Scientist: The target is an HPr family phosphocarrier protein from Alicyclobacillaceae: MVQQSVKIALVRGLAARPAAEFVKMASSFESRVRIGRNGQWVDAKSILGVMSMALSQGDEIIVQADGADEDVALASLVKFLSAPGL

The starting design is a minibinder of 91 residues: SEQLRRELMSAVRMFGALARKYGYTNLELADLVAKVDDAYEEYLRGGLTPEELFRAAKSLVGDVPDEVVRVLILLVDKFVRYVAELKAARQ

Modelled complex:
């Protein structure tokens, strides 16, 4: 299991389309992936879970990956969240 | 505002209930959200009426029950407004 803190750089945060893209990317990995803020965790492969966090640009979260591809999953998702994006 | 956040959470719960009712997977739900967001952006740019937005969203998602499309539009609207409000507050 690996995890990393990231400040969301996405201009739209994890709004509708960015949230959908994040979930699709998370779902492409075998690892279990979660995102956490203030002790509240949601499944990063769940569009409902991700949208329920209502994350905006500048929010700090923890990305956690646990599985065979955990290193690639963590790196890819952190990179997505760290770009100004959509 | 706390009211917008509550409205967003209510819309998320309504969407979850419909997803269970119709048996949508997470990837299908994500795809639907993205497509309705496309129609919503056109609505904002073109000044579409609510009826035109509904028809545009239906066109993009295909054979999806009307109630699902209506909740999706609500969800996207509340999400876009809430995120925009948070962004403005940080300036």
């Amino acid at each position: 299991m690996v995890q990393q803190s990231v400040k969301i750089a996405l201009v739209r945060g994890l709004a509708a389309r960015p949230a959908a893209e994040f979930v699709k990317m998370a779902s492409s990995f075998e690892s279990r992936v979660r995102i956490g803020r203030n002790g509240q965790w949601v499944d990063a492969k769940s569009i409902l879970g991700v949208m329920s966090m209502a994350l905006s640009q500048g929010d700090e979260i923890i990305v956690q990956a646990d599985g065979a591809d955990e290193d690639v999953a963590l790196a890819s998702l952190v990179k997505f969240l760290s770009a100004p994006g959509l | 505002s706390e009211q917008l956040r509550r409205e967003l959470m209510s819309a998320v719960r309504m969407f979850g209930a419909l997803a269970r009712k119709y048996g949508y997977t997470n990837l299908e739900l994500a795809d639907l959200v993205a497509k309705v967001d496309d129609a919503y952006e056109e609505y904002l740019r073109g000044g579409l009426t609510p009826e035109e937005l509904f028809r545009a969203a239906k066109s993009l998602v295909g054979d999806v029950p009307d109630e699902v499309v209506r909740v999706l539009i609500l969800l996207v609207d509340k999400f876009v407004r809430y995120v925009a409000e948070l962004k403005a507050a940080r300036q």

Where do they meet?

Colleague: Mostly along binder helices 2 and 4. The target offers a nonpolar patch around A16, A20, I47, L48 and M51, bordered by the positively charged R12, R17 and K24 and by loops with exposed backbone. All structures and changes in binding here come from computation, with nothing measured.

Scientist: Each round starts from the best design so far, the parent sequence. What does Y82I do on helix 4?

Colleague: Predicted binding is about the same, so the parent sequence stays. Tyrosine rests against target A54, while isoleucine only grazes it, suggesting that this contact contributes little.

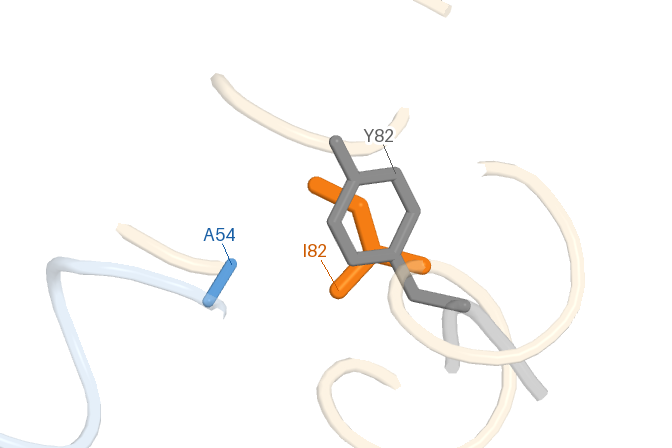
Y82I beside target A54, with the old side chain gray, the new one orange and target residues blue. Each close-up shows one of several predicted models, with close polar atoms joined by dashes; only those that persist from model to model count as bonds in the text.

Scientist: What about D38A on helix 2 with L75K on helix 4?

Colleague: The pair is predicted to impair binding and is dropped. Alanine gives up the salt bridge to target R17, although binder E41 forms one instead. Lysine lies against target M51 as leucine does, but brings a charge to a nonpolar surface. Either replacement could be responsible.

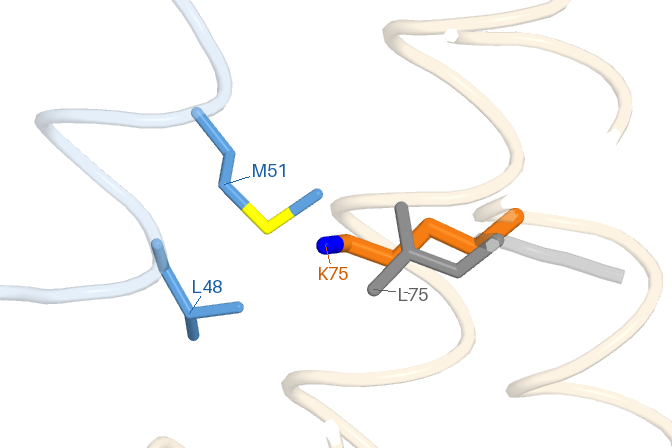
L75K with target L48 and M51.

Scientist: And N26E with L27Y, neighbours on helix 2?

Colleague: The predicted effect is neutral, and neither is kept. Glutamate retains asparagine's contact with target S46 and adds hydrogen bonds to that serine and the target's I47 backbone. Tyrosine takes over leucine's place against target K24. Extra hydrogen bonds need not bring a net gain, since polar groups must shed water to form them.

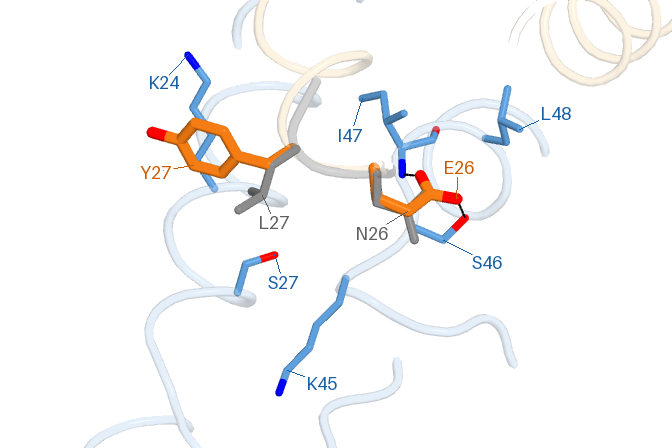
N26E and L27Y near target K24, S46 and I47.

Scientist: How does G16P on helix 1 fare with A30V on helix 2?

Colleague: It underperforms in silico and is set aside. Alanine sits against target A20; valine also reaches target V23, K24 and I47, but binder N26 and L27 lose their contacts, perhaps pushed away by its bulk. Proline meets target L48 more fully than glycine, yet tends to distort helices, so both replacements are suspects.

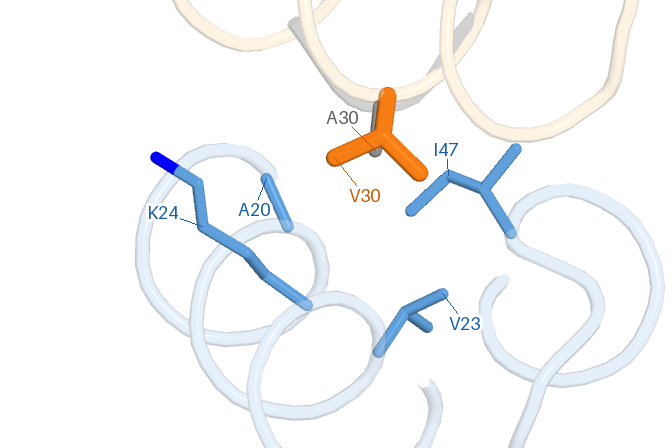
A30V among target A20, V23, K24 and I47.

Scientist: What happens with R90M, at the end of helix 4?

Colleague: Binding is predicted to be essentially unchanged, and arginine stays. It makes a salt bridge to target D59 and hydrogen bonds to target S56 and the target's Q57 backbone, whereas methionine finds no lasting partner. Those polar links may be worth little in competition with water.

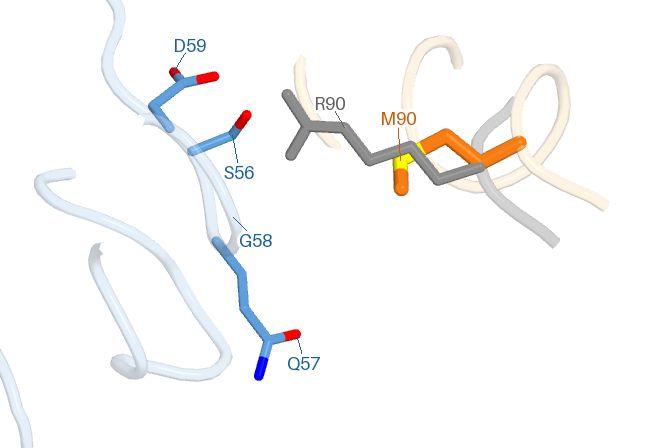
R90M beside target S56, Q57 and D59.

Scientist: Suppose helix 2 takes D31W and D37E.

Colleague: That design is predicted to bind far worse and is discarded. Tryptophan loses the salt bridge to target K24 and makes no stable contact in return. Glutamate keeps the bridge to target R12 and the contact with A16, but leaves target R17, which also loses its hydrogen bond to the binder's A34 backbone. The longer acid may fit poorly, though its effect isn't isolated.

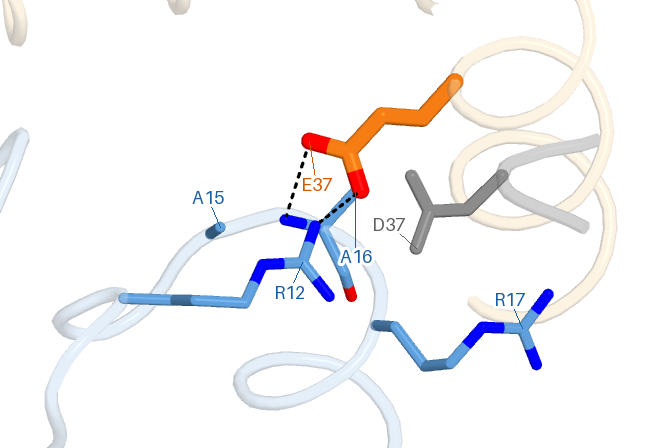
D37E with target R12, A16 and R17.

Scientist: What does K87I do on helix 4?

Colleague: It performs much like the parent sequence in silico, so lysine remains. The hydrogen bond to the backbone of target V11 disappears, and isoleucine supplies no persistent contact. That bond appears dispensable.

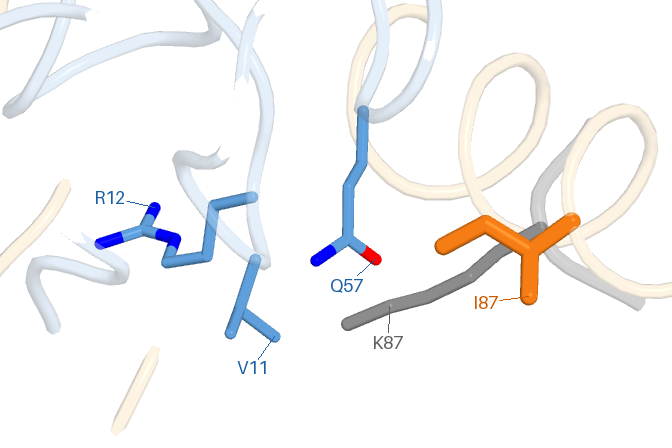
K87I near target V11, R12 and Q57.

Scientist: And F15H on helix 1 with F79R on helix 4?

Colleague: Predicted binding holds level, and neither is adopted. Histidine lies against target L48 as phenylalanine does. Binder F79 covers target L14, A15, M51 and A54; arginine still meets A15 and M51 and hydrogen bonds to the target backbone at L14 and L55. Binder K87 and R90 lose hydrogen bonds, possibly offsetting that. Position 79 seems to tolerate a polar group that finds backbone partners.

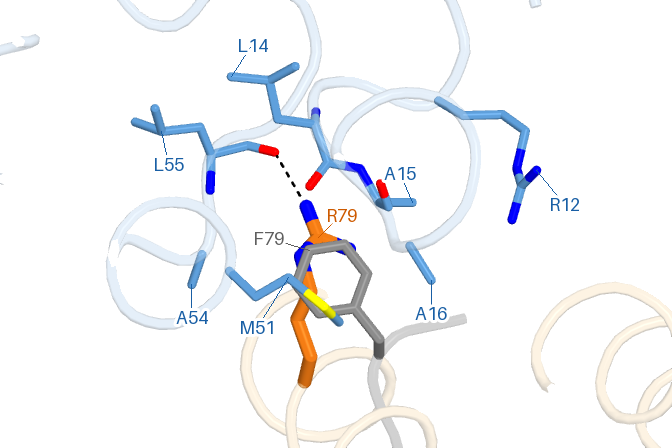
F79R among target L14, A15, M51 and L55.

Scientist: What comes of N26D with A30Y on helix 2?

Colleague: The predicted effect is strongly negative, so the parent sequence stands. Aspartate gives up target S46 and only brushes K45. Tyrosine extends beyond target A20 to K24 and I47, while binder L27 loses its hold on that lysine. As with valine, bulk at position 30 may displace its neighbours, although the aspartate could contribute.

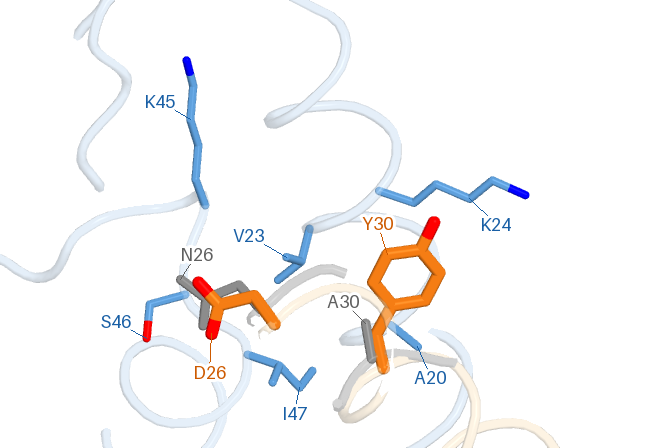
A30Y and N26D with target A20, K24, K45, S46 and I47.

Scientist: What if D38E accompanies K87L?

Colleague: There is no appreciable change in predicted binding, and neither carries forward. Glutamate loses aspartate's salt bridge to target R17, but binder D37 and E41 both form bridges to that arginine, which may compensate. Leucine only skims target V11 and Q57, again suggesting that lysine's hydrogen bond is optional.

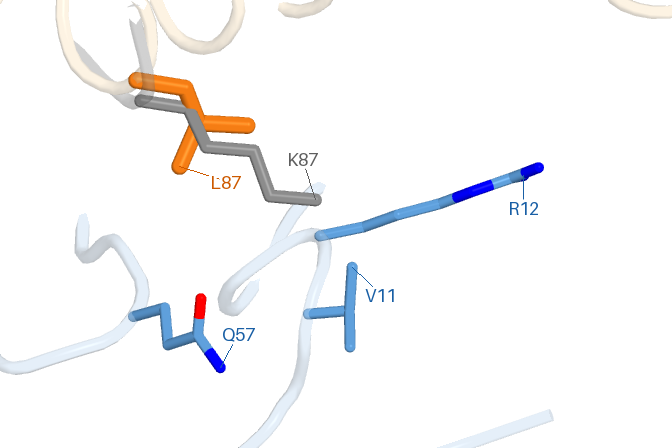
K87L near target V11, R12 and Q57.

Scientist: How about A30F with R90S?

Colleague: They are predicted to impair binding severely and are rejected. The binder has no reliable placement, so I can't describe new contacts. Since R90M removes the arginine's links without evident cost, the likelier cause is a large ring where alanine fits against target A20.

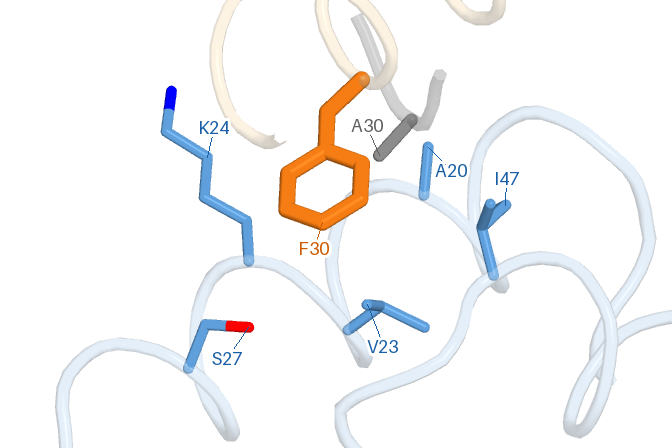
A30F with target A20, V23, K24 and I47.

Scientist: What about N26T with E41Q, both on helix 2?

Colleague: This pair is predicted to improve binding and gives the new parent sequence. Where asparagine simply rests on target S46, threonine hydrogen bonds to the target backbone at K45 and I47. Glutamine gives up the salt bridge to target R12 and hardly reaches it. A short hydroxyl side chain anchoring the helix to that loop is a plausible explanation, but the two replacements aren't separated.

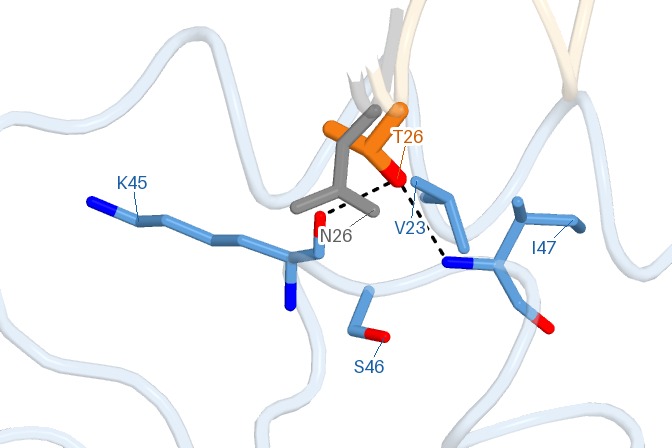
N26T beside target K45, S46 and I47.

Scientist: On that background, what do L27R and D37L do?

Colleague: The design underperforms badly in silico and is dropped. Its position on the target is too uncertain to read contacts from. In the parent sequence, D37 forms a salt bridge with target R12, lies against A16 and R17, and hydrogen bonds to the R17 backbone. Leucine cannot supply those polar links, while arginine at 27 would put a positive charge near target K24. Either could account for the loss.

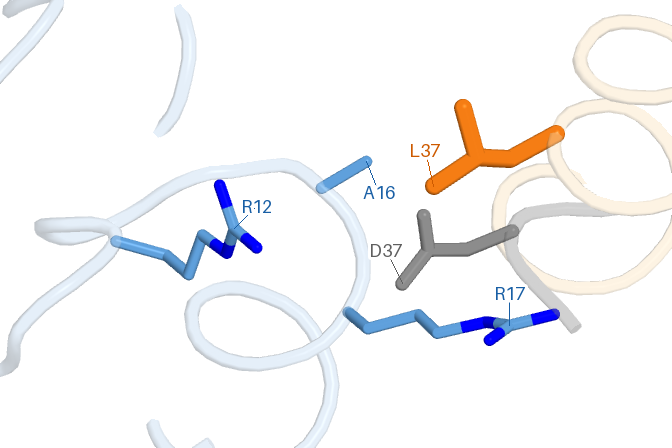
D37L with target R12, A16 and R17.

Scientist: And R5T with F15A, on helix 1?

Colleague: Together they outperform the parent sequence in silico, and both are kept. Arginine only grazes target S52, M53 and A54, and threonine has no regular partner. Alanine still meets target L48 despite losing the ring. On helix 2, binder L27 gains contact with target S27, and binder A34 with target R17. Smaller side chains may let the binder settle more closely, though the contacts don't show which replacement matters.

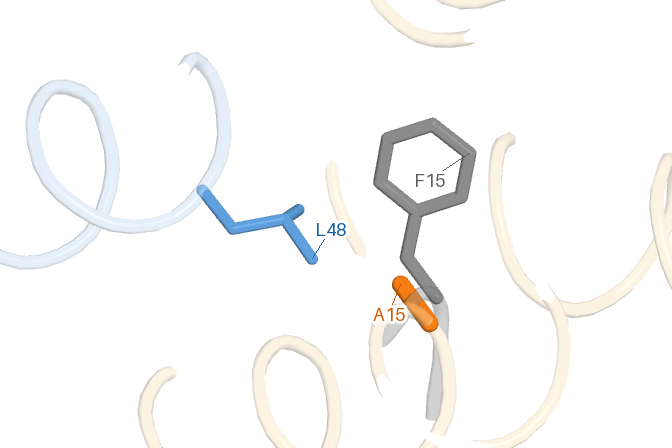
F15A beside target L48.

Scientist: How does a round with T26S and A30F turn out?

Colleague: Predicted binding is much worse, so threonine and alanine stay. No dependable bound arrangement emerges. Serine retains a hydroxyl like the one threonine offers the target loop, whereas phenylalanine must fit where alanine sits against target A20 and I47. Given the earlier results with rings at position 30, crowding there is the more probable cause.

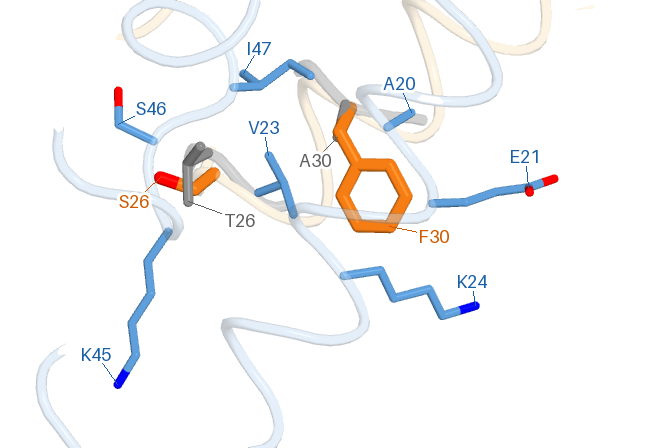
A30F and T26S near target A20, K24, K45 and I47.

Scientist: What does R90K do alone?

Colleague: Its predicted effect is negligible, and arginine is retained. Lysine keeps the charge but loses the salt bridge to target D59 and the hydrogen bond to the target's Q57 backbone, merely brushing that residue. Like methionine, it suggests that little depends on this end of the helix.

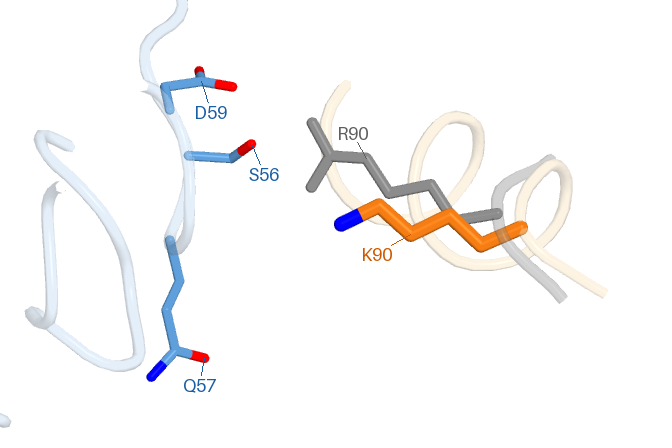
R90K with target S56, Q57 and D59.

Scientist: And F79N?

Colleague: It is predicted to bind better and joins the parent sequence. Asparagine gives up the ring's contacts with target L14 and A54, keeps those with target A15 and M51, and hydrogen bonds to the target backbone at A16 and M51. Binder V83 now meets target A15 and A54, and binder L8 reaches target S52. The compact amide seems to satisfy exposed backbone while letting other side chains approach.

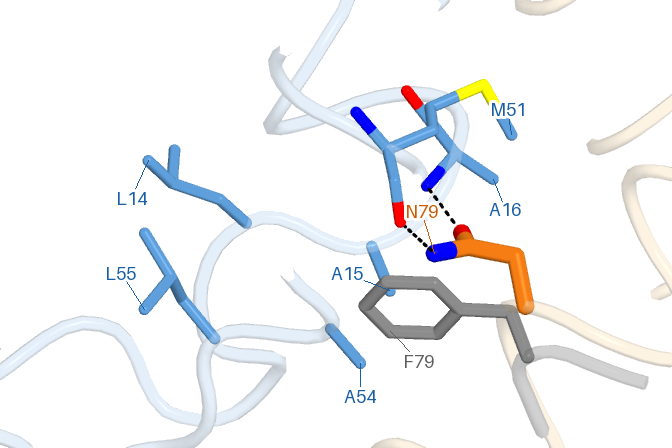
F79N among target L14, A15, A16, M51 and A54.

Scientist: What follows from L29D on helix 2 with L86F on helix 4?

Colleague: The predicted effect is negative, and both leucines remain. Binder L29 covers target I47 and L48, while aspartate scarcely reaches I47, and a charge is poorly suited to that nonpolar patch. Phenylalanine loses leucine's contact with target A54 and only skims S56. Both positions lose packing, so they may share the cost.

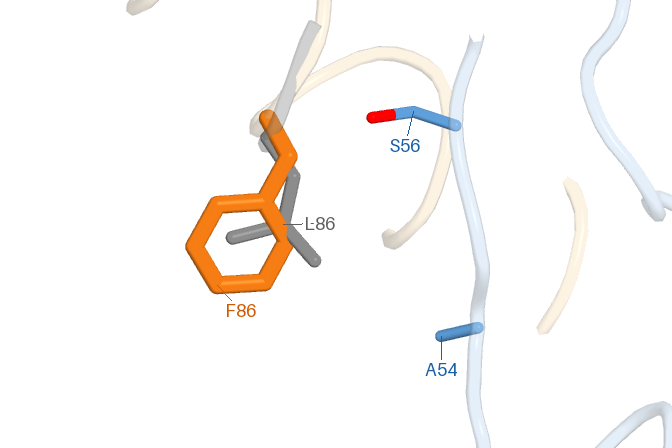
L86F near target A54 and S56.

Scientist: What about T26S with N79L?

Colleague: It roughly matches the parent sequence in silico and isn't adopted. Serine preserves the hydrogen bonds to the target backbone at K45 and I47, which supports blaming A30F for their earlier joint result. Leucine loses asparagine's hydrogen bonds but lies against target A15, M51 and A54. Its packing may make up the difference, so a size smaller than phenylalanine could matter as much as polarity here.

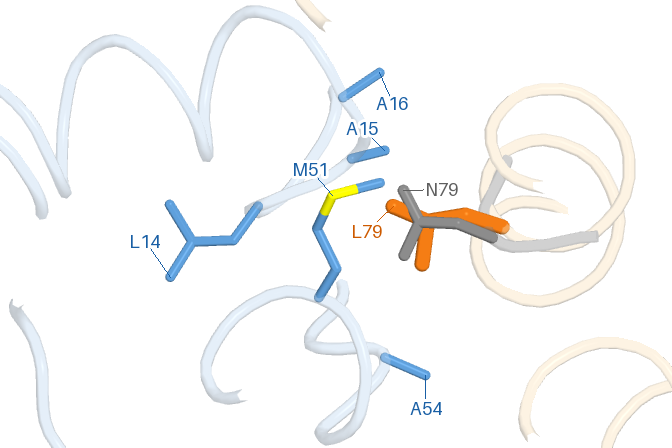
N79L with target A15, A16, M51 and A54.

Scientist: Which design comes out best overall?

Colleague: The one carrying R5T, F15A, N26T, E41Q and F79N. It is predicted to bind far better than the start, with a confidently modelled interface. Its sequence is: SEQLTRELMSAVRMAGALARKYGYTTLELADLVAKVDDAYQEYLRGGLTPEELFRAAKSLVGDVPDEVVRVLILLVDKNVRYVAELKAARQ

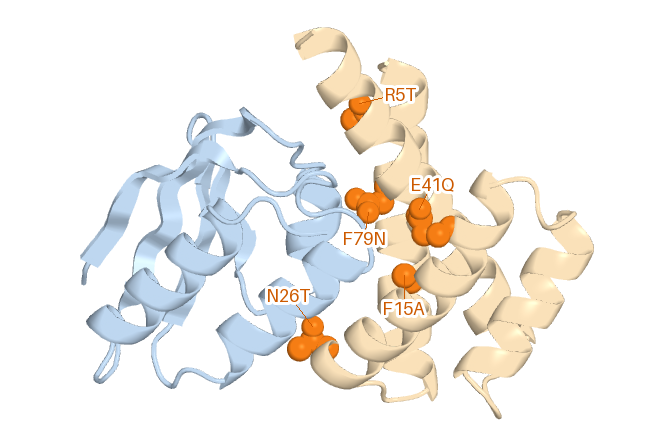
The whole final complex, with the target pale blue, the binder pale orange and side chains that differ from the start as orange spheres.

Scientist: So what does this target want from a binder?

Colleague: The predictions favor a close fit along helix 2: a short hydroxyl side chain at 26 for the target's K45 and I47 backbone, leucine at 29 over target I47 and L48, alanine at 30 against target A20, and aspartate at 37 between target R12 and R17. On helix 4, they favor leucine at 75 against target M51 and a compact residue at 79, either asparagine or apparently leucine. Smaller residues at binder positions 5 and 15 do well together, while 82, 87 and 90 tolerate the replacements tried.

They argue against bulk at 30, especially rings, against changing binder D37, against charges at 29 or 75, and against proline within helix 1. Those warnings all come from paired replacements, and the one about position 30 has the most consistent support.